The target is a DUF6933 domain-containing protein from Lactobacillales: MNLIPTKKALPLFSAIPKSQKESPNLERSFYSWHANYFTFNRKKILVLVNDKSFSPIVLADINAKNKKDLNHMIKAGIEEVFSYSNMPPVQIKKYFLKAGRLEISSNYNRSIISINNSMIQHCQFFTEEIDFQTNLQPTIMKFLANTPYRSQTPEYFISTEIVAIELKKLI

The starting design is an 80-residue helical minibinder: DEEEELKILIFNLAFRFKQEIKNGNEEEVKEAIKEAVKFLSKRFGVSEEELKKALKELLKKLMKISDKEAIKLFREFVNN

Backbone model:
């Protein structure tokens, strides 16, 4: 699974190994996540976006002390956001088996970076909903997951619909 | 609550269109409005004409205020 943090966000990912394979693969876009952060109340809020579905993961208060646990936090975020598709949990397990270990990649996509930044702007509507007792932020994630997006094509979609399609493909 | 969901989506789209206009992408926003209205009409069963009017009126309002004021307006818009 490829994690693609911005240069700004890269120091938060120090506990995750660097990928040895950096070739673009459009068939692997569902297994790639771009990441950036914003600061609120002096705390970093990490936002990840799936390259295929635009599924959001929001993790509050990522810092030098807890970033060692980032691998587990991201996996929990994927389980949460993919659950909004109402697919059986076994399909999410199949996703993790096919995705493999989390690795840092530099396969930047400006379109996905733009969507990630748009999601960060939308988080300004929900700063009062941020629960700093936990890293994972389901309230904000549910809202962002139900926001319509478009990419290269003119048609709008919702991330949960794309997730359902992609998870159904897994045997 | 479908009505609340629709209001949230309209506000988010209008706010995103505000940002795109500020970035010089006004012609892209005109096309994006057409596609967003089509999507919302299919999903919620509301006429394209009503959705286009609501979206354009909200966008005009958002263009007249700061982003901070727009964030404060969000809760009022959704809860009415």
């Amino acid at each position: 699974m490829n994690l693609i943090p911005t240069k700004k966000a890269l120091p938060l990912f120090s506990a995750i190994p660097k990928s040895q394979k950096e070739s673009p693969n459009l068939e692997r876009s569902f297994y790639s996540w771009h990441a950036n952060y914003f600061t609120f109340n002096r705390k970093k809020i990490l936002v990840l976006v799936n390259d295929k579905s635009f599924s959001p993961i929001v993790l509050a208060d990522i810092n030098a002390k807890n970033k060692k646990d980032l691998n587990h936090m991201i996996k929990a975020g994927i389980e949460e956001v993919f659950s909004y598709s109402n697919m059986p949990p076994v399909q999410i397990k199949k996703y993790f088996l096919k995705a493999g270990r989390l690795e840092i990649s530099s396969n930047y996509n400006r379109s996905i970076i733009s969507i990630n930044n748009s999601m960060i702007q939308h988080c300004q509507f929900f700063t009062e909903e941020i629960d700093f007792q936990t890293n994972l932020q389901p309230t904000i994630m549910k809202f962002l997951a139900n926001t319509p997006y478009r990419s290269q094509t003119p048609e709008y979609f919702i991330s949960t619909e794309i997730v359902a399609i992609e998870l159904k493909k897994l045997i | 609550d479908e009505e609340e969901e629709l209001k949230i989506l309209i506000f988010n789209l209008a706010f995103r269109f505000k940002q795109e206009i500020k970035n010089g992408n006004e012609e892209e926003v005109k096309e994006a409005i057409k596609e967003a209205v089509k999507f919302l009409s299919k999903r919620f069963g509301v006429s394209e004409e009503e959705l286009k009017k609501a979206l354009k009126e909200l966008l005009k309002k958002l263009m007249k205020i700061s982003d901070k004021e727009a964030i404060k307006l969000f809760r009022e818009f959704v809860n009415n």

The site combines a helical patch, including the target's His122, Phe125, Phe126 and Phe143, with a loop carrying Pro148, Tyr156 and Ile158. Binder helix 1 spans both, while helix 2 meets the loop and helix 4 the patch. Residues numbered above 100 are always the target's, and the rest are the binder's. All structures and binding changes here are computed, not measured.

Round 1 tries Gln19Leu/Ala32Thr/Glu35Arg. Gln19 grazes the target's Gln121, Ala32 brushes Arg150 and Tyr156, and Glu35 rests against Pro154 and Tyr156. With these edits in place, predicted binding falls, and no reliable pose emerges. An arginine near the target's Arg150 could be repelled, but its effect is not isolated.

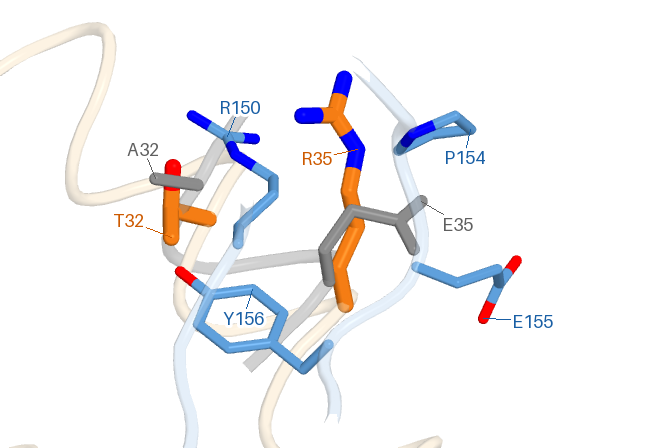
Glu35Arg and Ala32Thr, with old side chains in gray and new ones in orange, beside the target's Arg150, Pro154 and Tyr156 in blue. Only one of the repeated predictions is pictured each time, with dashes for its possible hydrogen bonds; the description keeps to bonds found in a majority of the models.

Round 2 makes one edit, Leu13His, where leucine lies against the target's Pro148 and Tyr156. As far as modelled binding goes, it is detrimental, and the binder's placement becomes uncertain. Histidine's polar ring may be a poor fit for these largely nonpolar surfaces.

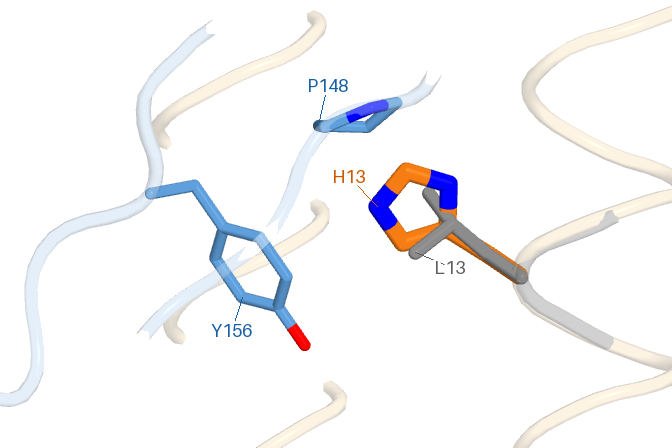
Leu13His, overlaid on the earlier pose, near the target's Pro148 and Tyr156.

Round 3 tests Glu20Met, at a helix 1 position with no consistent target contact. Introducing it raises predicted affinity, making this the best design so far. Met20 has no lasting contact either, though Asn12 now reaches the target's Phe125. The contacts do not clearly explain the gain.

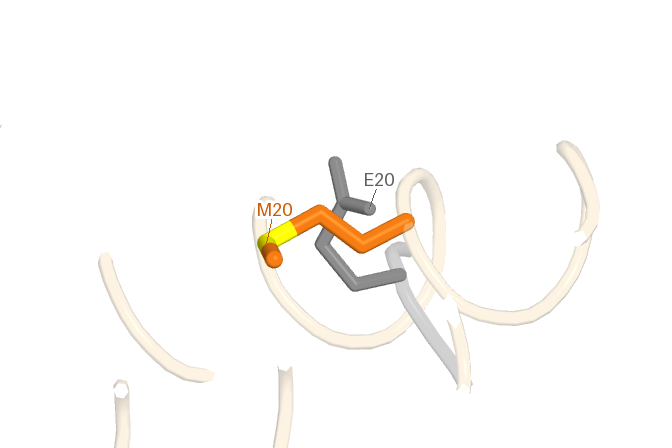
Glu20Met, with no target residue close enough to draw.

Round 4 pairs Glu35Ser/Phe39Val on helix 2. Both old residues touch the target's Tyr156, with Glu35 also meeting Pro154 and Phe39 meeting Pro148. This variant is expected to bind far less tightly than the best design so far, and it has no dependable pose. Shrinking both side chains may leave too little surface against the loop in this version of the binder.

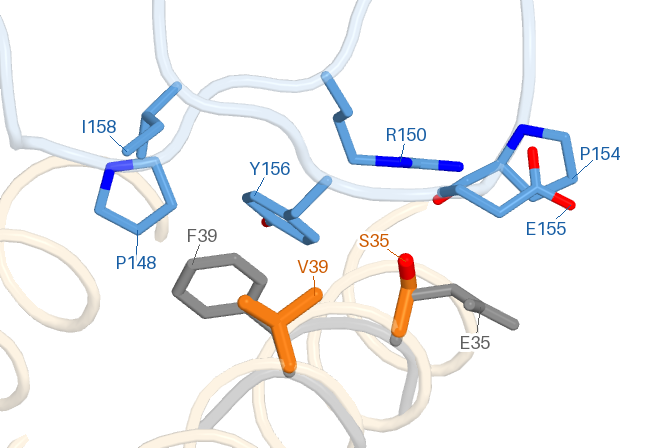
Phe39Val and Glu35Ser, overlaid on the earlier pose, by the target's Pro148, Pro154, Tyr156 and Ile158.

Round 5 combines Asn12Asp/Arg16Met/Glu28Asp/Phe39Val. Asn12 sits against the target's His122, Phe125 and Phe143, Arg16 hydrogen-bonds to Ser118, Glu28 skims Arg150, and Phe39 covers Pro148 and Tyr156. The calculations indicate that the set strongly disfavors complex formation. There is no trustworthy pose to inspect, but burying aspartate's charge among aromatic rings is one plausible cost.

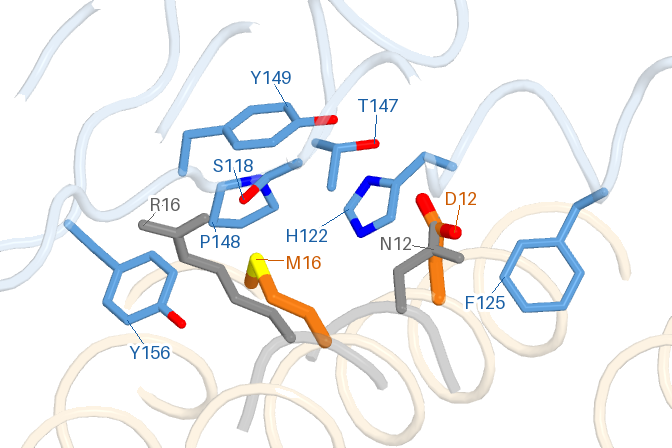
Asn12Asp and Arg16Met with the target's Ser118, His122, Phe125 and Pro148.

Round 6 brings Phe11Leu/Ala36Leu/Arg43His/Arg75Ala. Phe11 touches the target's Phe125, Ala36 meets Tyr156, Arg43 brushes Asn146 and Ile158, and Arg75 forms a salt bridge with Glu129. With these edits in place, computed binding falls sharply, and the pose is unresolved. Losing a charge pair, removing a ring or crowding Tyr156 could each contribute.

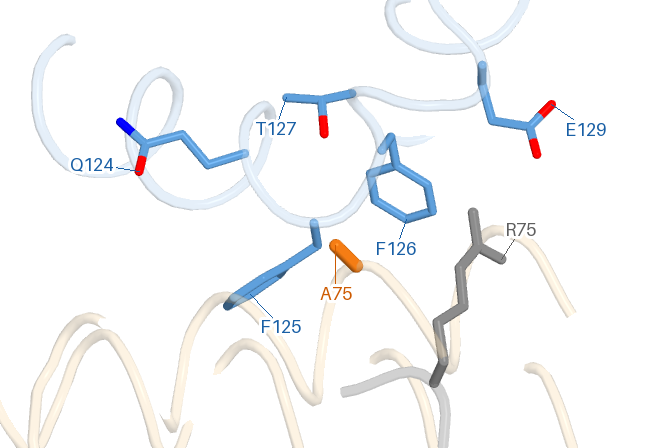
Arg75Ala, overlaid on the earlier pose, near the target's Phe125, Phe126 and Glu129.

Round 7 tries Asn12Ser/Ala36Phe/Phe74Ile. Asn12 contacts the target's His122, Phe125 and Phe143, Ala36 faces Tyr156, and Phe74 leans on Phe125 and Phe126. For predicted binding, the combination is highly detrimental and yields no convincing pose. Like round 6, it enlarges Ala36 and removes a ring beside Phe125, so either may be at fault.

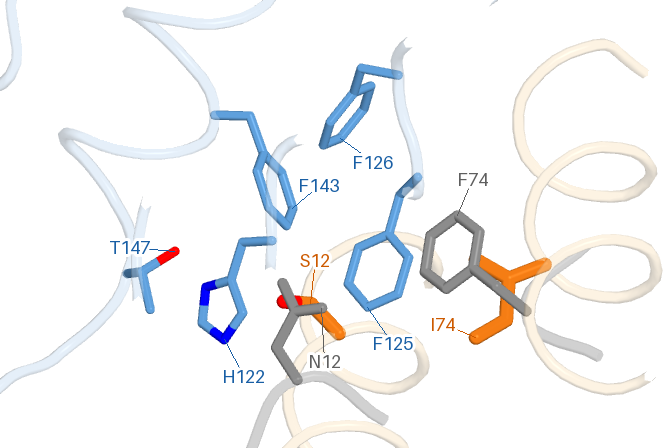
Asn12Ser and Phe74Ile among the target's His122, Phe125, Phe126 and Phe143.

Round 8 tests Glu2Arg/Leu9Pro/Lys60Ala. Of the old residues, only Leu9 steadily touches the target, at Pro148. Introducing the edits lowers predicted affinity. Pro9 still meets Pro148, but Asn12 trades Phe125 for a hydrogen bond to Thr147, Ala32 leaves Arg150, and Phe39 gains Phe157. Proline cannot donate a backbone hydrogen bond, so it may unsettle helix 1.

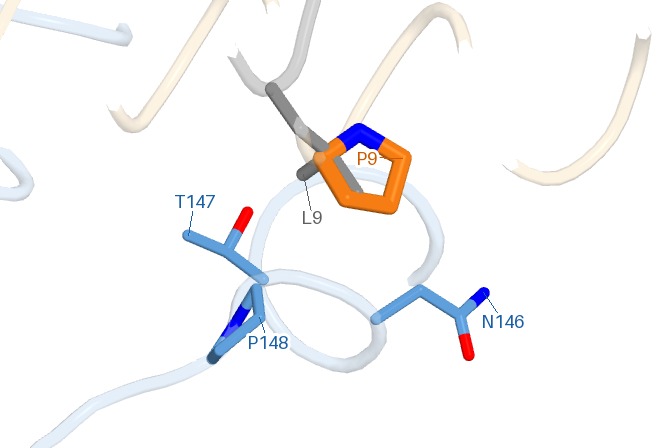
Leu9Pro beside the target's Asn146, Thr147 and Pro148.

Round 9 makes Asn12Leu/Arg16Gln/Asn25Arg. Asn12 lies against the target's His122, Phe125 and Phe143, Arg16 bonds to Ser118, and Asn25 has no regular partner. The variant is expected to bind more tightly and becomes the best design so far.

Leu12 nestles against His122, Phe125 and Phe126, with a backbone hydrogen bond to His122, which Gln16 also touches. Arg75 gains a salt bridge with Glu128, while Phe15 leaves Gln121. Leucine probably suits this aromatic patch better than a polar side chain does, although the edits share the credit.

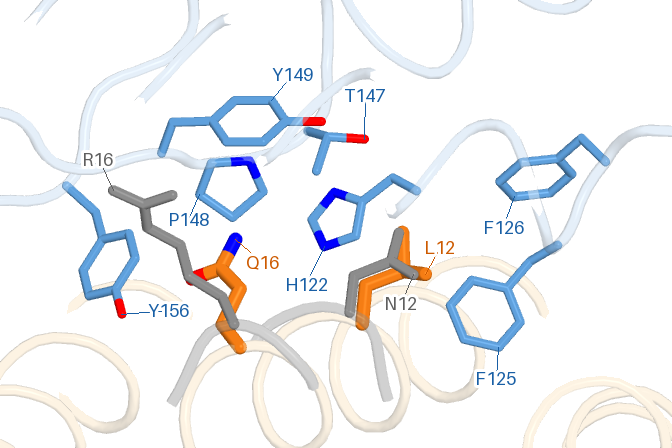
Asn12Leu and Arg16Gln with the target's His122, Phe125, Phe126 and Pro148.

Round 10 combines Leu12Tyr/Glu35Leu/Ile71Ala/Arg75Gly. Leu12 occupies the aromatic patch, Glu35 meets the target's Pro154 and Tyr156, Ile71 covers Gln124 and Phe125, and Arg75 pairs with Glu128. By calculation, the set strongly disfavors the complex.

Tyr12 sits instead against Phe143 and Asn146 through Pro148, Ala71 hardly reaches Phe125, and Gly75 loses the salt bridge. Leu35 adds Arg150 and Arg43 pairs with Glu161, but these gains apparently cannot offset a looser hold around Phe125.

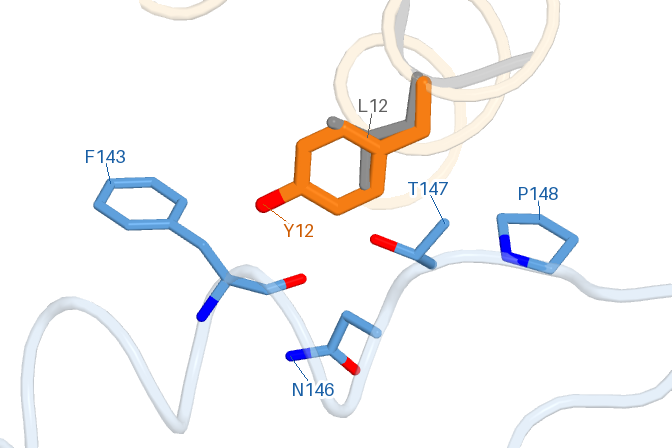
Leu12Tyr, with the old binder overlaid on the new pose, by the target's Phe143, Asn146, Thr147 and Pro148.

Round 11 tries Phe15Met/Glu35Pro/Ala70Glu/Phe74Leu. Phe15 and Phe74 contact the target's Phe125, which Ala70 grazes. Phe74 also touches Phe126, and Glu35 meets Pro154 and Tyr156. With these edits in place, modelled binding drops steeply.

Most of these contacts survive, but Leu74 and Leu12 both miss Phe126, and Leu12 loses its bond to His122. Thinner aromatic packing, Glu70's charge against Phe125 and a proline in helix 2 are all plausible causes.

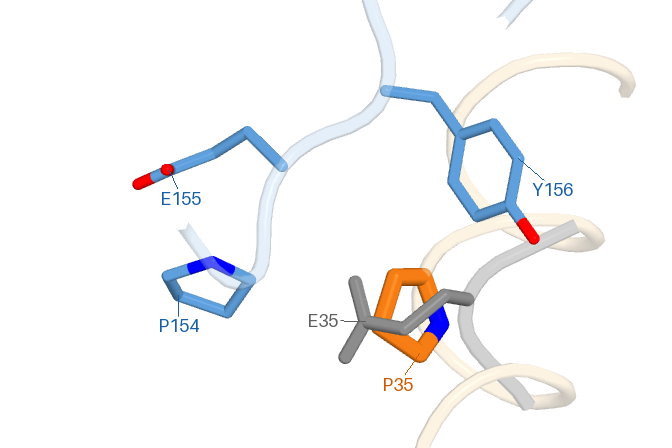
Glu35Pro beside the target's Pro154, Glu155 and Tyr156.

Round 12 tests Leu13Phe/Ala32Phe, where Leu13 touches the target's Pro148 and Tyr156 and Ala32 touches Arg150. As far as predicted binding goes, the pair is roughly neutral, and it is not kept. The new rings keep the same partners, while Leu12 loses Phe126 and its His122 bond, and Ala36 loses Tyr156. Any benefit from the added bulk may be cancelled by those losses.

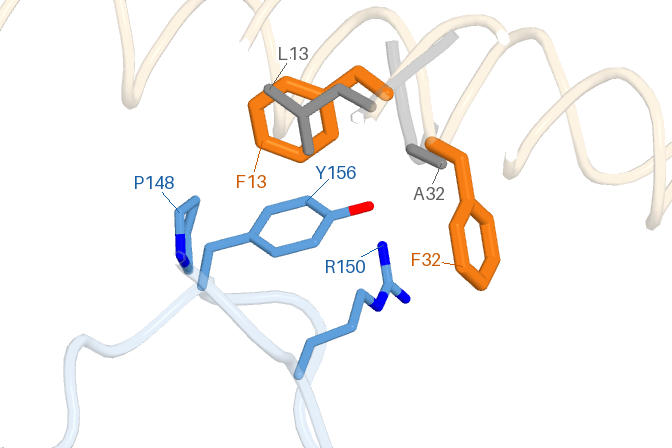
Leu13Phe and Ala32Phe with the target's Pro148, Arg150 and Tyr156.

Round 13 makes Phe39Val/Arg75Lys. Phe39 rests on the target's Pro148, Tyr156 and Ile158, and Arg75 pairs with Glu128. Introducing the edits raises computed affinity, and both carry forward.

Val39 and Lys75 retain those partners. Ile8 gains Phe126 and Ala70 settles onto Phe125, while Leu9 leaves Pro148. Smaller side chains may let the binder seat more closely on the patch. Phe39Val also appeared in the losing rounds 4 and 5, so its value seems to depend on the surrounding sequence.

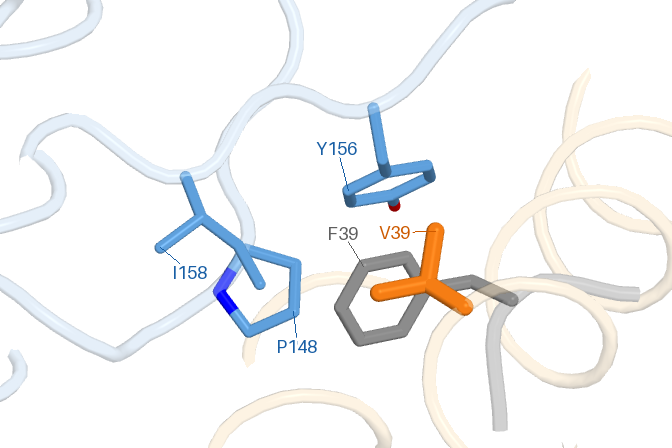
Phe39Val against the target's Pro148, Tyr156 and Ile158.

Round 14 brings Leu13Thr/Glu35Ser/Arg43Lys/Leu55Phe. Leu13 contacts the target's Pro148 and Tyr156, Glu35 contacts Pro154 and Tyr156, and Arg43 touches Asn146 and bonds to its backbone. Leu55 has no stable target contact. This variant is predicted to bind more tightly and takes over as the best design so far.

Ser35 hydrogen-bonds to the backbone of Tyr156, and Lys43 bonds to Asn146 while reaching Ile158. Thr13 only skims the loop, and Phe55 stays off the interface. Phe17 and Ala32 now meet Tyr156, though Gln16 loses a hydrogen bond to it. The rearranged grip on the loop may explain the gain, but no single edit is isolated.

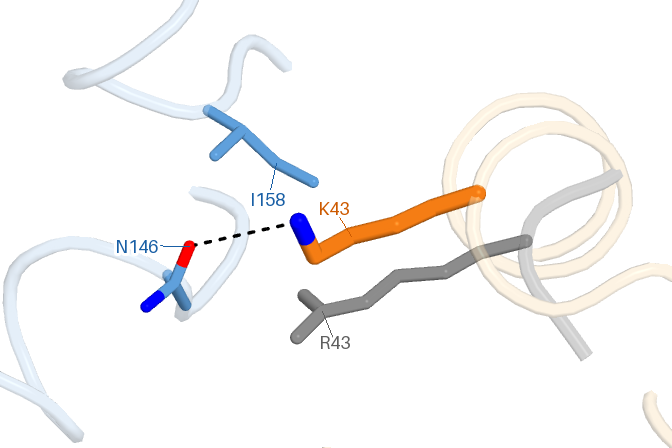
Arg43Lys beside the target's Asn146 and Ile158.

Round 15 tries Phe15Leu/Phe17Leu/Met20Tyr/Ile71Ser. Phe15 lies on the target's Gln121 and Phe125, Phe17 on Tyr156 and Ile71 on Phe125, while Met20 grazes Arg150 and Tyr156. The calculations indicate that these edits strongly disfavor complex formation.

Tyr20 hydrogen-bonds to Arg150 and Leu15 keeps Phe125, but Leu17 and Ser71 scarcely reach their partners, and Leu12 loses Phe125. The lost nonpolar packing probably outweighs the new bond.

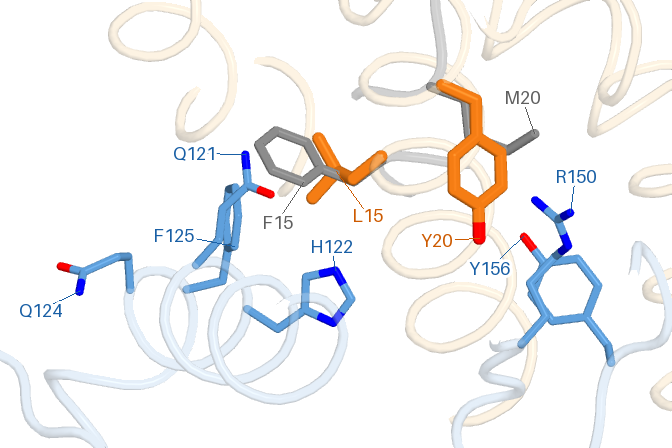
Phe15Leu and Met20Tyr with the target's Gln121, Phe125, Arg150 and Tyr156.

The overall best design comes from round 14: DEEEELKILIFLTAFQFKQMIKNGREEEVKEAIKSAVKVLSKKFGVSEEELKKAFKELLKKLMKISDKEAIKLFKEFVNN

It carries Asn12Leu/Leu13Thr/Arg16Gln/Glu20Met/Asn25Arg/Glu35Ser/Phe39Val/Arg43Lys/Leu55Phe/Arg75Lys. It is predicted to bind far better than the starting design, with a confidently modelled interface.

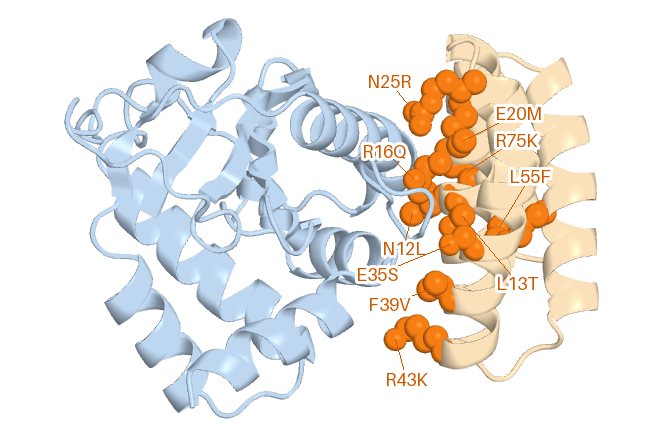
The final complex, with the target in pale blue, the binder in pale orange and side chains changed from the start as orange spheres.

For this target, the predictions favor a nonpolar cover over Phe125 and Phe126: leucine at binder position 12, supported by Ile8, Phe11, Phe15, Ile71 and Phe74. At its edge, a positive side chain at 75 pairs with the target's Glu128, and Gln16 links His122 to the backbone of Pro148.

Along the target's loop, they favor Phe17 and compact Ala32, Ala36 and Val39 around Tyr156, with hydrogen bonds from Ser35 and Lys43. Ser35 and Val39 need the rest of that setting, since together they fare badly in an earlier design. Methionine is preferred to glutamate at 20, for no evident structural reason.

The predictions argue against histidine at 13. With less certainty, because those edits come in groups, they also discourage prolines in the interface helices, bulk at 36, aspartate, serine or tyrosine at 12, and trimming the nonpolar side chains around the target's Phe125.